Client: The site on this target, a ribonucleotide reductase stimulatory protein from Bacilli, is crowded with glutamates, yet it also holds basic residues and aromatic rings. How does a minibinder cope with that mixture?

Consultant: Burying a charged group costs it its water, so a binder has to offer a polar partner in return while also fitting the nonpolar patches. All the structures and binding effects here come from computation, and none is an experimental finding.

Client: The target sequence is: MLVVYYSLTGNVKEFVSKLKYESLEINSTNPFKRIHRNYVLIAPTYEYEATEPMYEFIECNDIANFKGVIGSGEFNFNEDYIFTAKDISKRYNVPLLADFEKNGSANDVSKIIREIDIIATT

Our starting binder, of 67 residues, is: MSRGDRIAEQLIEEARQFIAANPGNRKAQYDFKAKKLREGRNAGFSEEQAQYLATGIKQLIEEALAQ

Structure prediction before any mutation:
């Protein structure tokens, strides 16, 4: 399974460095990269303009290979937690596999590895 | 100009018309951009043609928002 991720502050990038998977970082300069394999997306939570590279990547690639989304955010009682990943899950009808805050805990790493391994075998 | 380049120019023109018809609706404009990117992929666009299309539409959105 390929882990595709977008990282504006470095939190998602640091989290991905703790995982065991081959990864692809997308950003505003390379969102049109074509892949030919199944992937999951780790999406940070930002306003629409900041998240455009993720939508560009998804739309320029085969939707059938997009297997799920993982949300990165910061818990706050006054904000919609991980709304970007929730929106992506709803728009593309892919499972919201997991979530984590900031650069993720060791428990987050263990949980997310289990979720990705499950989707990779199904 | 290749066939793919002509298609990209047509999709950008469709986006120009949509943006003009939907001023200030940032969400609808970005949703329309995503739709046009999918149409380009279905037309067989290379990475370079996808970038040309996406950059062209983004520029139109930004110009419209600056007004």
């Amino acid at each position: 399974m390929l882990v595709v991720y977008y990282s504006l502050t470095g939190n998602v990038k640091e989290f991905v460095s703790k995982l065991k998977y081959e990864s692809l970082e997308i950003n505003s300069t390379n969102p049109f990269k074509r892949i030919h394999r199944n992937y999951v997306l780790i999406a940070p939570t930002y306003e629409y303009e900041a998240t455009e590279p993720m939508y560009e990547f998804i739309e320029c690639n085969d939707i059938a290979n997009f297997k799920g989304v993982i949300g990165s955010g910061e818990f706050n009682f006054n904000e919609d937690y991980i709304f970007t990943a929730k929106d992506i899950s709803k728009r593309y009808n892919v499972p919201l596999l997991a979530d984590f805050e900031k650069n993720g805990s060791a428990n987050d790493v263990s949980k997310i590895i289990r979720e990705i391994d499950i989707i990779a075998t199904t | 100009m290749s066939r793919g380049d002509r298609i990209a120019e047509q999709l950008i023109e469709e986006a120009r018309q949509f943006i003009a018809a939907n001023p200030g609706n940032r969400k609808a404009q970005y949703d329309f951009k995503a739709k046009k990117l999918r149409e380009g992929r279905n037309a067989g666009f290379s990475e370079e043609q996808a970038q040309y299309l996406a950059t062209g539409i983004k520029q139109l959105i930004e110009e419209a928002l600056a007004q």

Each candidate is compared with the template, the best design so far. Take A34R first. In the binder's second helix, Ala34 rests against the target's Glu59.

Consultant: The mutation is predicted to stabilize the complex, and this candidate becomes the template. Arg34 forms a salt bridge with the target's Glu52 and lies against its Tyr55 and Glu59. Reaching Glu52 probably outweighs the cost of approaching the target's positively charged Arg91.

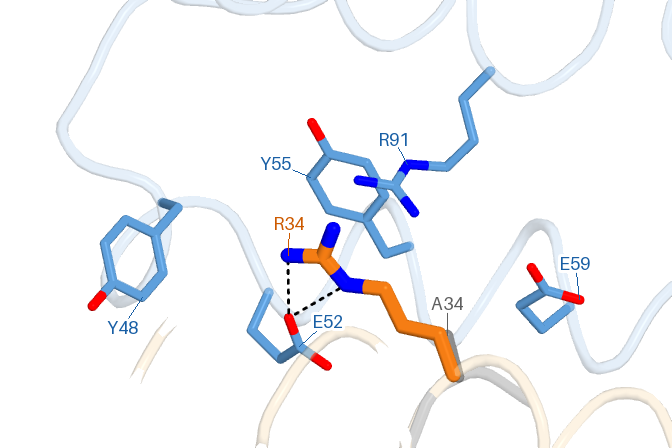
A34R beside the target's Glu52, Tyr55, Glu59 and Arg91, with the old side chain gray, the new one orange and target residues blue. Only one of the repeated predictions is pictured each time, with dashes for its possible hydrogen bonds; a bond that most other predictions lack is treated as absent in the text.

Client: What about A54L? Ala54, in the binder's third helix, touches the target's Phe32.

Consultant: That is a predicted loss. Leu54 meets the target's Pro31 and Glu56 instead of Phe32. The larger side chain may not fit where alanine sits against the ring.

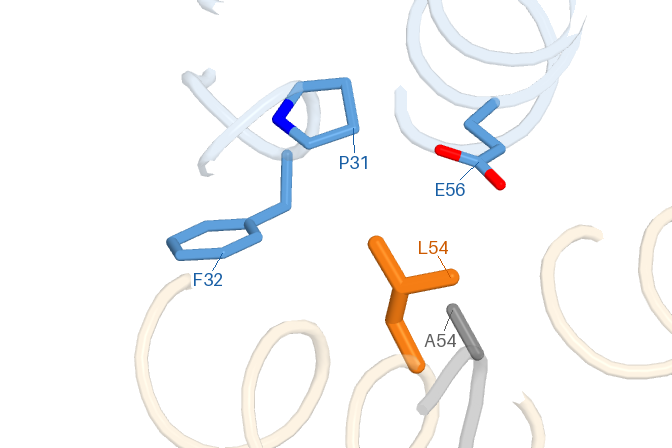
A54L with the target's Pro31, Phe32 and Glu56.

Client: And R26H with R41E? In the second helix, Arg26 pairs with the target's Glu49, while Arg41 lies along its Cys60, Asn61 and Asp62 and hydrogen bonds to the Asn61 backbone.

Consultant: This candidate is far less likely to bind, by the model, and has no reliable placement on the target. Removing two positive charges and adding a negative one plausibly suits an acidic surface poorly, but the blame cannot be divided between the mutations.

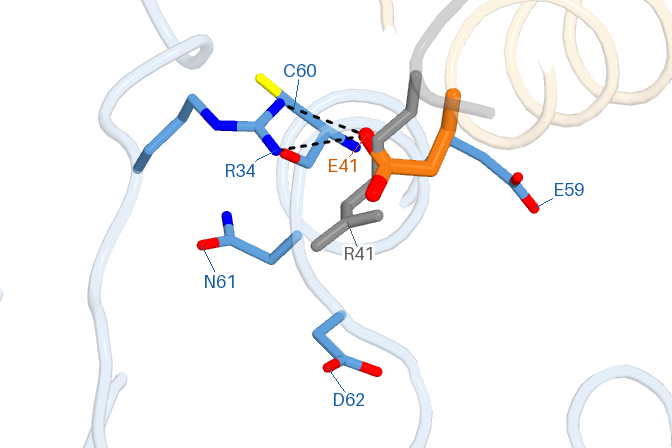
R41E near the target's Cys60, Asn61 and Asp62.

Client: Suppose we combine R41V with G44D. Gly44, in the loop after the second helix, has no consistent contact with the target.

Consultant: Predicted binding is essentially unchanged, so the template stays. Val41 touches only the target's Cys60, and Asp44 finds no lasting partner. The binder's Arg38 gains a hydrogen bond to the backbone of the target's Glu59, which may offset the one Arg41 made.

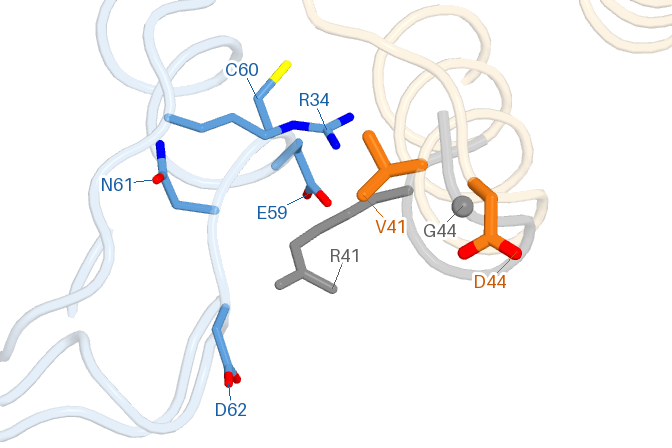
R41V and G44D, with the target's Arg34, Cys60, Asn61 and Asp62.

Client: In that same loop, Ser46 only grazes the target's Arg34. What does S46Y do?

Consultant: The modelled interaction gets weaker. Tyr46 makes just as little contact with that arginine, so the contacts leave the loss unexplained.

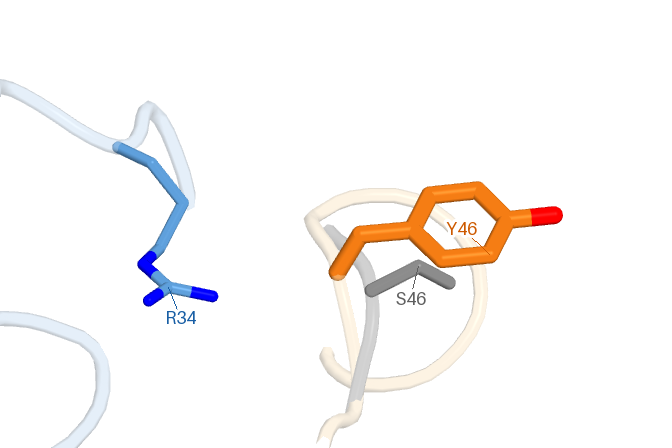
S46Y beside the target's Arg34.

Client: Next is R26E with D31Q. Both sit in the second helix, where Arg26 bridges to the target's Glu49 and Asp31 to its Arg91.

Consultant: The pair is predicted to destabilize the complex severely. Glu26 puts a negative charge next to Glu49, and Gln31 hardly reaches Arg91. Both salt bridges vanish and a repulsion appears, so either mutation could account for much of the damage.

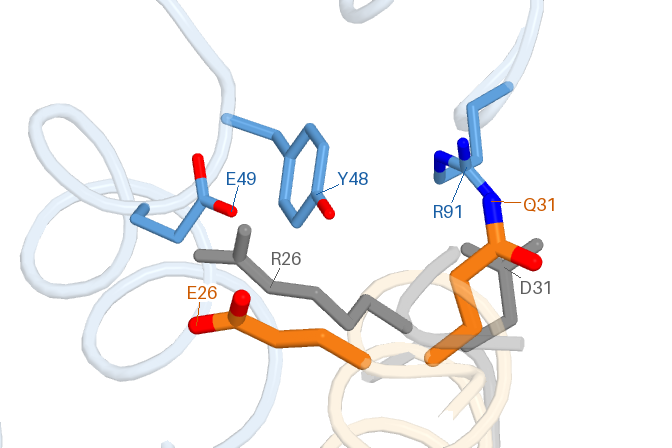
R26E and D31Q with the target's Tyr48, Glu49 and Arg91.

Client: How does R38N fare? The binder's Arg38, in the second helix, leans on the target's Glu59 and forms a salt bridge with it.

Consultant: Predicted binding is reduced. Asn38 still hydrogen bonds to Glu59, but a short, neutral amide seems a poor substitute for a long side chain of opposite charge.

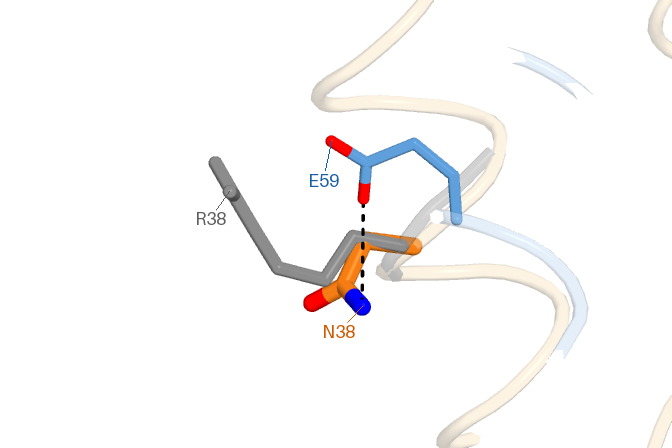
R38N facing the target's Glu59.

Client: Consider R34H with F45I. The binder's Arg34 bridges to the target's Glu52 and touches its Tyr55 and Glu59. Phe45, in the loop, hydrogen bonds through its backbone to the target's own Arg34.

Consultant: There is no real predicted gain or loss, and neither mutation is kept. His34 hydrogen bonds to the target's Glu52 and Arg91 while staying against Tyr55 and Glu59. Histidine can both donate and accept hydrogen bonds, which may make up for the lost salt bridge. Ile45 retains the backbone bond, which needs no particular side chain.

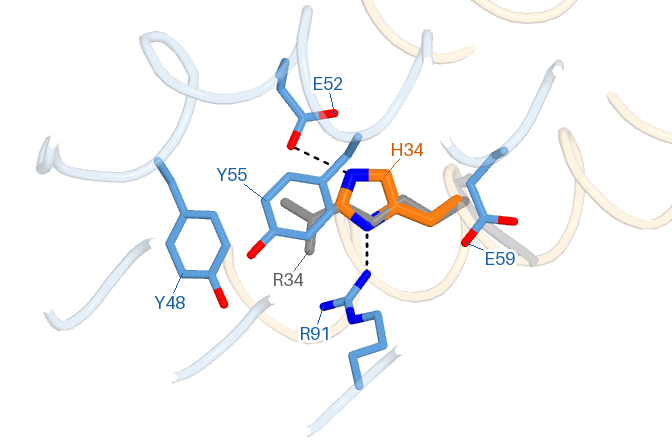
R34H among the target's Glu52, Tyr55, Glu59 and Arg91.

Client: What if R34V replaces that same binder arginine, the partner of the target's Glu52?

Consultant: That brings a large predicted loss. Val34 still touches the target's Tyr55 and Glu59 but offers Glu52 no polar group. Arginine and histidine both do, which suggests that nonpolar contact is insufficient here. Valine's branched shape also suits helices poorly.

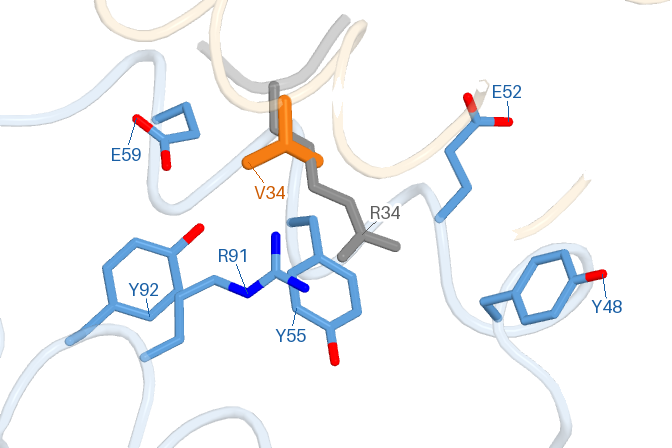
R34V with the target's Glu52, Tyr55, Glu59, Arg91 and Tyr92.

Client: R38F puts a ring in place of the arginine paired with the target's Glu59. What follows?

Consultant: The modelled interaction gets much weaker. Phe38 scarcely meets Glu59. Predicted binding thus falls from arginine to asparagine to phenylalanine, apparently following how well each can engage a carboxylate.

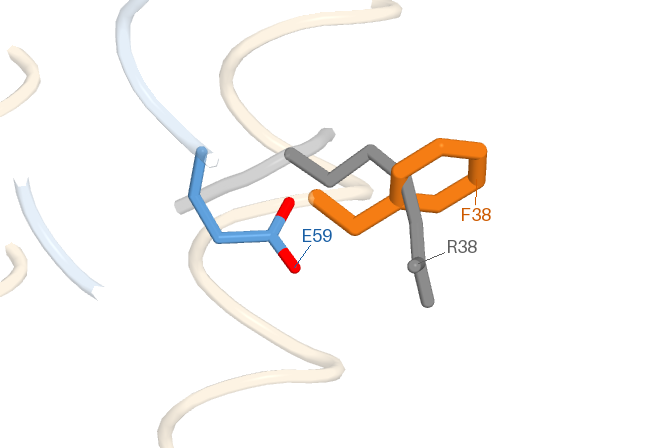
R38F beside the target's Glu59.

Client: Now take R34H with E47Q. Besides the arginine facing the target's Glu52, this replaces Glu47 in the third helix, which lies against the target's Phe32, Lys33 and Arg34 and hydrogen bonds to that arginine's backbone.

Consultant: By the model, this candidate is about as likely to bind as the template, which stays. His34 again links the target's Glu52 and Arg91. Gln47 keeps the backbone bond and the contacts with the target's Phe32 and Lys33, so a negative charge there appears dispensable, at least alongside His34.

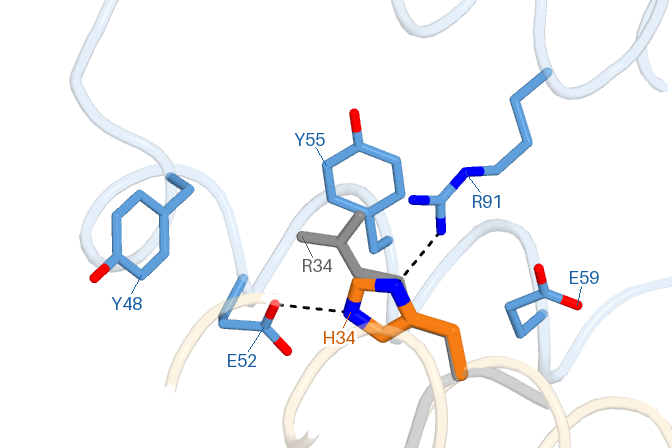
R34H with the target's Tyr48, Glu52, Tyr55, Glu59 and Arg91.

Client: And S46H, at the loop serine that brushes the target's Arg34?

Consultant: It is predicted to destabilize the complex. His46 remains at the fringe of the interface, and again the contacts give no reason. Since both rings fare worse, perhaps serine helps shape the turn into the third helix.

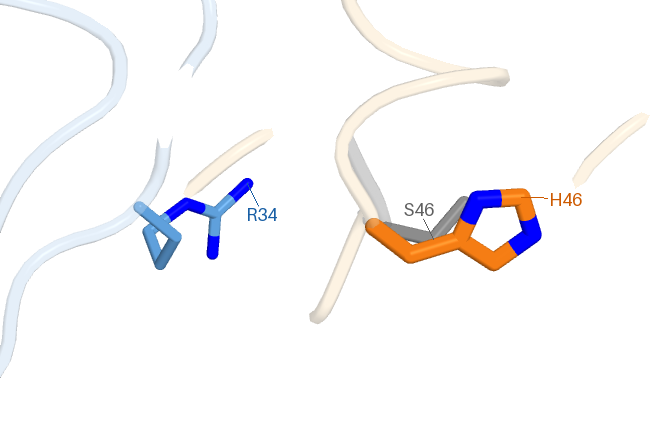
S46H next to the target's Arg34.

Client: What happens with R41P, where arginine runs along the target's Cys60, Asn61 and Asp62?

Consultant: The candidate is less likely to bind, by the model. Pro41 touches only Cys60. Valine had the same limited reach with no predicted loss, though it came with G44D, so the likelier cause is proline's tendency to disrupt a helix.

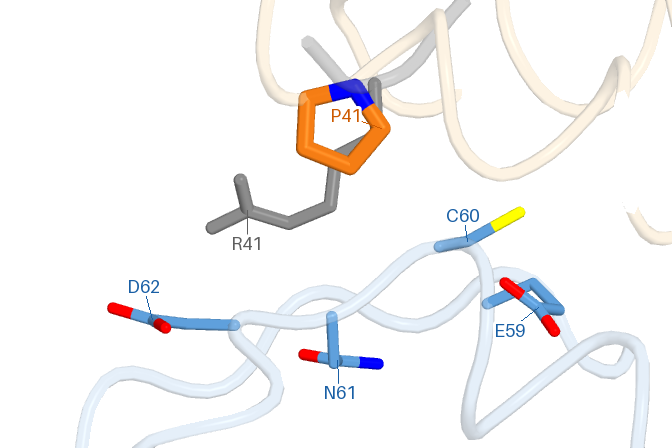
R41P with the target's Glu59, Cys60, Asn61 and Asp62.

Client: Then there is K33G with R41K. The binder's Lys33, in the second helix, bridges to the target's Glu52 and Glu56, and Arg41 bonds to the backbone of its Asn61.

Consultant: Predicted binding is sharply reduced, with no dependable bound arrangement. Glycine cannot pair with either glutamate and tends to loosen helices, whereas Lys41 preserves the charge. That makes K33G the more natural suspect, though this pair cannot establish it.

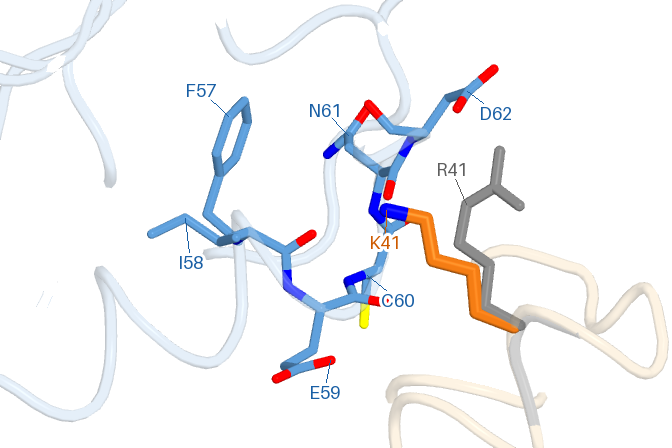
R41K laid onto the template's pose, near the target's Glu59, Cys60, Asn61 and Asp62.

Client: What of L37K? Leu37, in the second helix, sits against the target's Glu56.

Consultant: The predicted loss is large, and the model cannot place this binder with any certainty. Despite the acidic neighbor, leucine probably serves as a nonpolar plug in the middle of the interface, where burying lysine's charge would be costly.

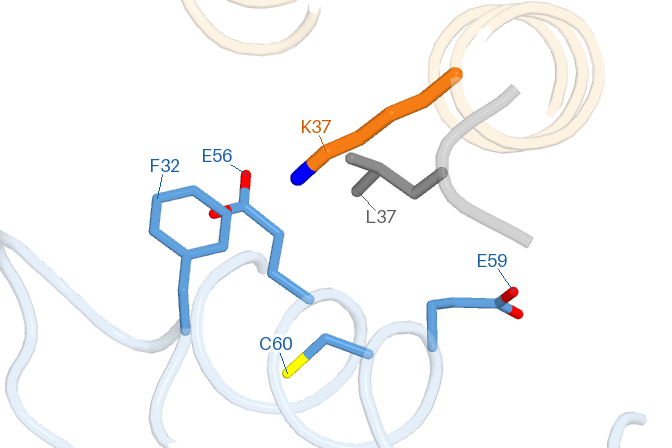
L37K among the target's Phe32, Glu56, Glu59 and Cys60.

Client: How about R26N with S46Q? Arg26 pairs with the target's Glu49, and Ser46 skims its Arg34.

Consultant: Together they are predicted to destabilize the complex greatly. Asn26 loses the salt bridge and only brushes the target's Tyr48, while Gln46 stays peripheral. Every candidate lacking Arg26 has a large predicted loss, but each carries a second mutation, and other replacements of Ser46 are unfavorable on their own.

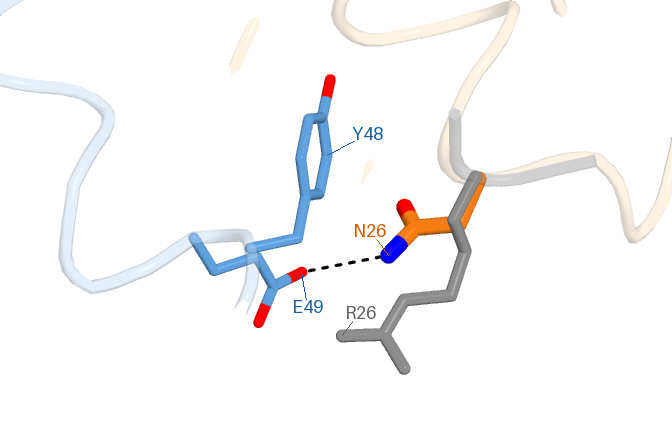
R26N with the target's Tyr48 and Glu49.

Client: In the template's second helix, Tyr30 lies over the target's Tyr48, Glu49 and Glu52. What does Y30H do?

Consultant: Predicted binding holds steady, and the template is retained. His30 keeps those contacts and adds a hydrogen bond to Glu49. The new bond may simply balance what a smaller ring gives up.

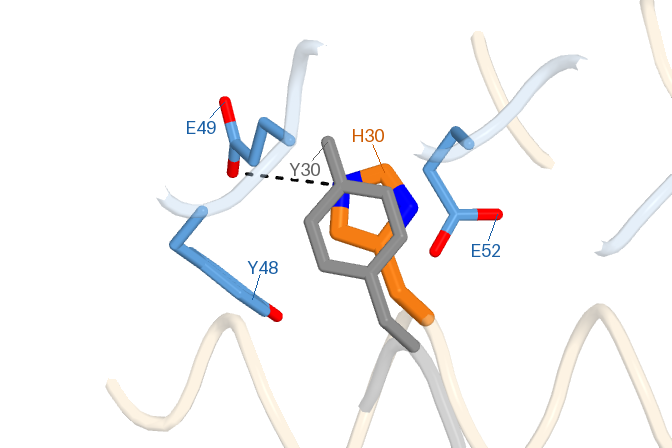
Y30H against the target's Tyr48, Glu49 and Glu52.

Client: And K33V alone, at the binder lysine that pairs with the target's Glu52 and Glu56?

Consultant: The modelled interaction becomes far weaker. Val33 makes only faint contact with Glu56, and both salt bridges are gone. This single mutation supports the idea that the position needs length and positive charge, as the glycine candidate suggested.

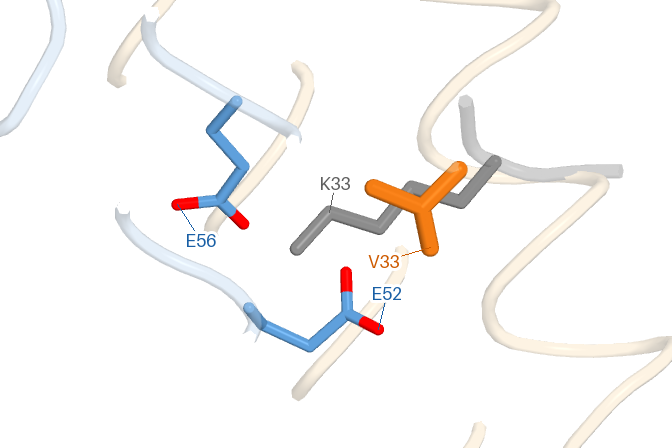
K33V facing the target's Glu52 and Glu56.

Client: What about R34H with A50M? The binder's Arg34 bridges to the target's Glu52, while Ala50, in the third helix, lies just within reach of its Phe32 and Cys60.

Consultant: Predicted binding is improved, and this candidate becomes the template. His34 hydrogen bonds to the target's Glu52 and Arg91 and rests on its Tyr55, while Met50 settles against its Cys60. Flexible, nonpolar methionine may fill space that alanine leaves empty. The earlier His34 candidates showed no predicted gain, which is consistent with that idea, but neither mutation appears alone, so the credit belongs to the pair.

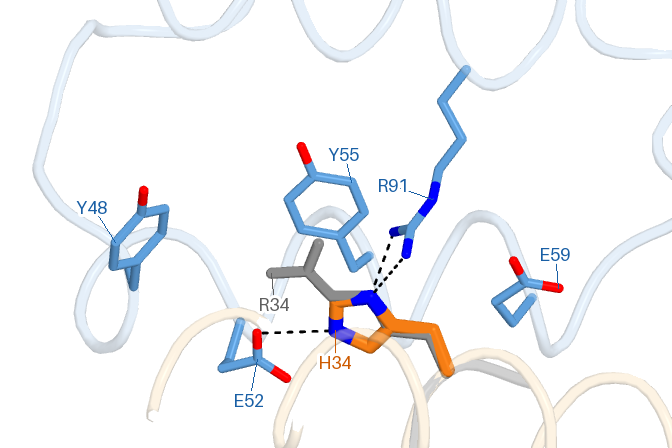
R34H surrounded by the target's Tyr48, Glu52, Tyr55, Glu59 and Arg91.

Client: Which design is best overall?

Consultant: That last one, which differs from the start by A34H and A50M. It is far more likely to bind than the starting design, by the model, and its interface is predicted with confidence.

Its sequence is: MSRGDRIAEQLIEEARQFIAANPGNRKAQYDFKHKKLREGRNAGFSEEQMQYLATGIKQLIEEALAQ

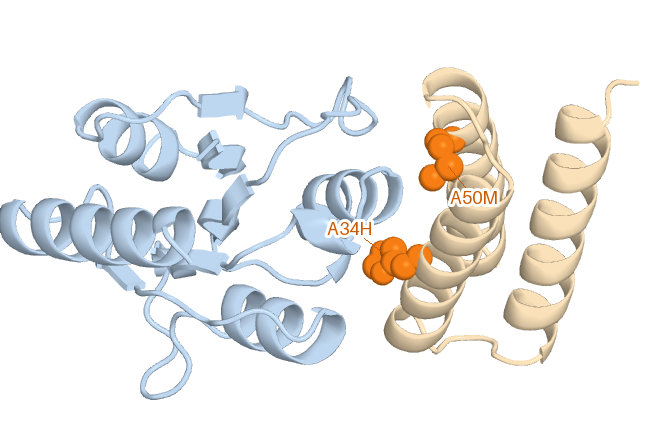
The final complex, with the target pale blue, the binder pale orange and the side chains that differ from the start as orange spheres.

Client: So what does this target want from a binder?

Consultant: The predictions favor a second helix whose charges match the target's. The clearest cases are Lys33, facing the target's Glu52 and Glu56, and Arg38, facing its Glu59. Arg26 opposite the target's Glu49 and Asp31 opposite its Arg91 also look worth keeping, though that evidence comes from paired mutations. Position 34 does best with a polar side chain that reaches the target's Glu52, and histidine also engages Arg91.

Among those polar contacts, the predictions favor nonpolar Leu37 and, on the third helix, a small Ala54 against the target's Phe32 and Met50 against its Cys60, in company with His34. Position 30 accepts tyrosine or histidine, and positions 41, 45 and 47 show some latitude in paired mutations.

The predictions argue against short or nonpolar replacements at 33 and 38, valine at 34, lysine at 37, proline at 41, rings at 46 and leucine at 54. Even on this acidic surface, they favor positive charge only where it can reach a partner without displacing nonpolar packing.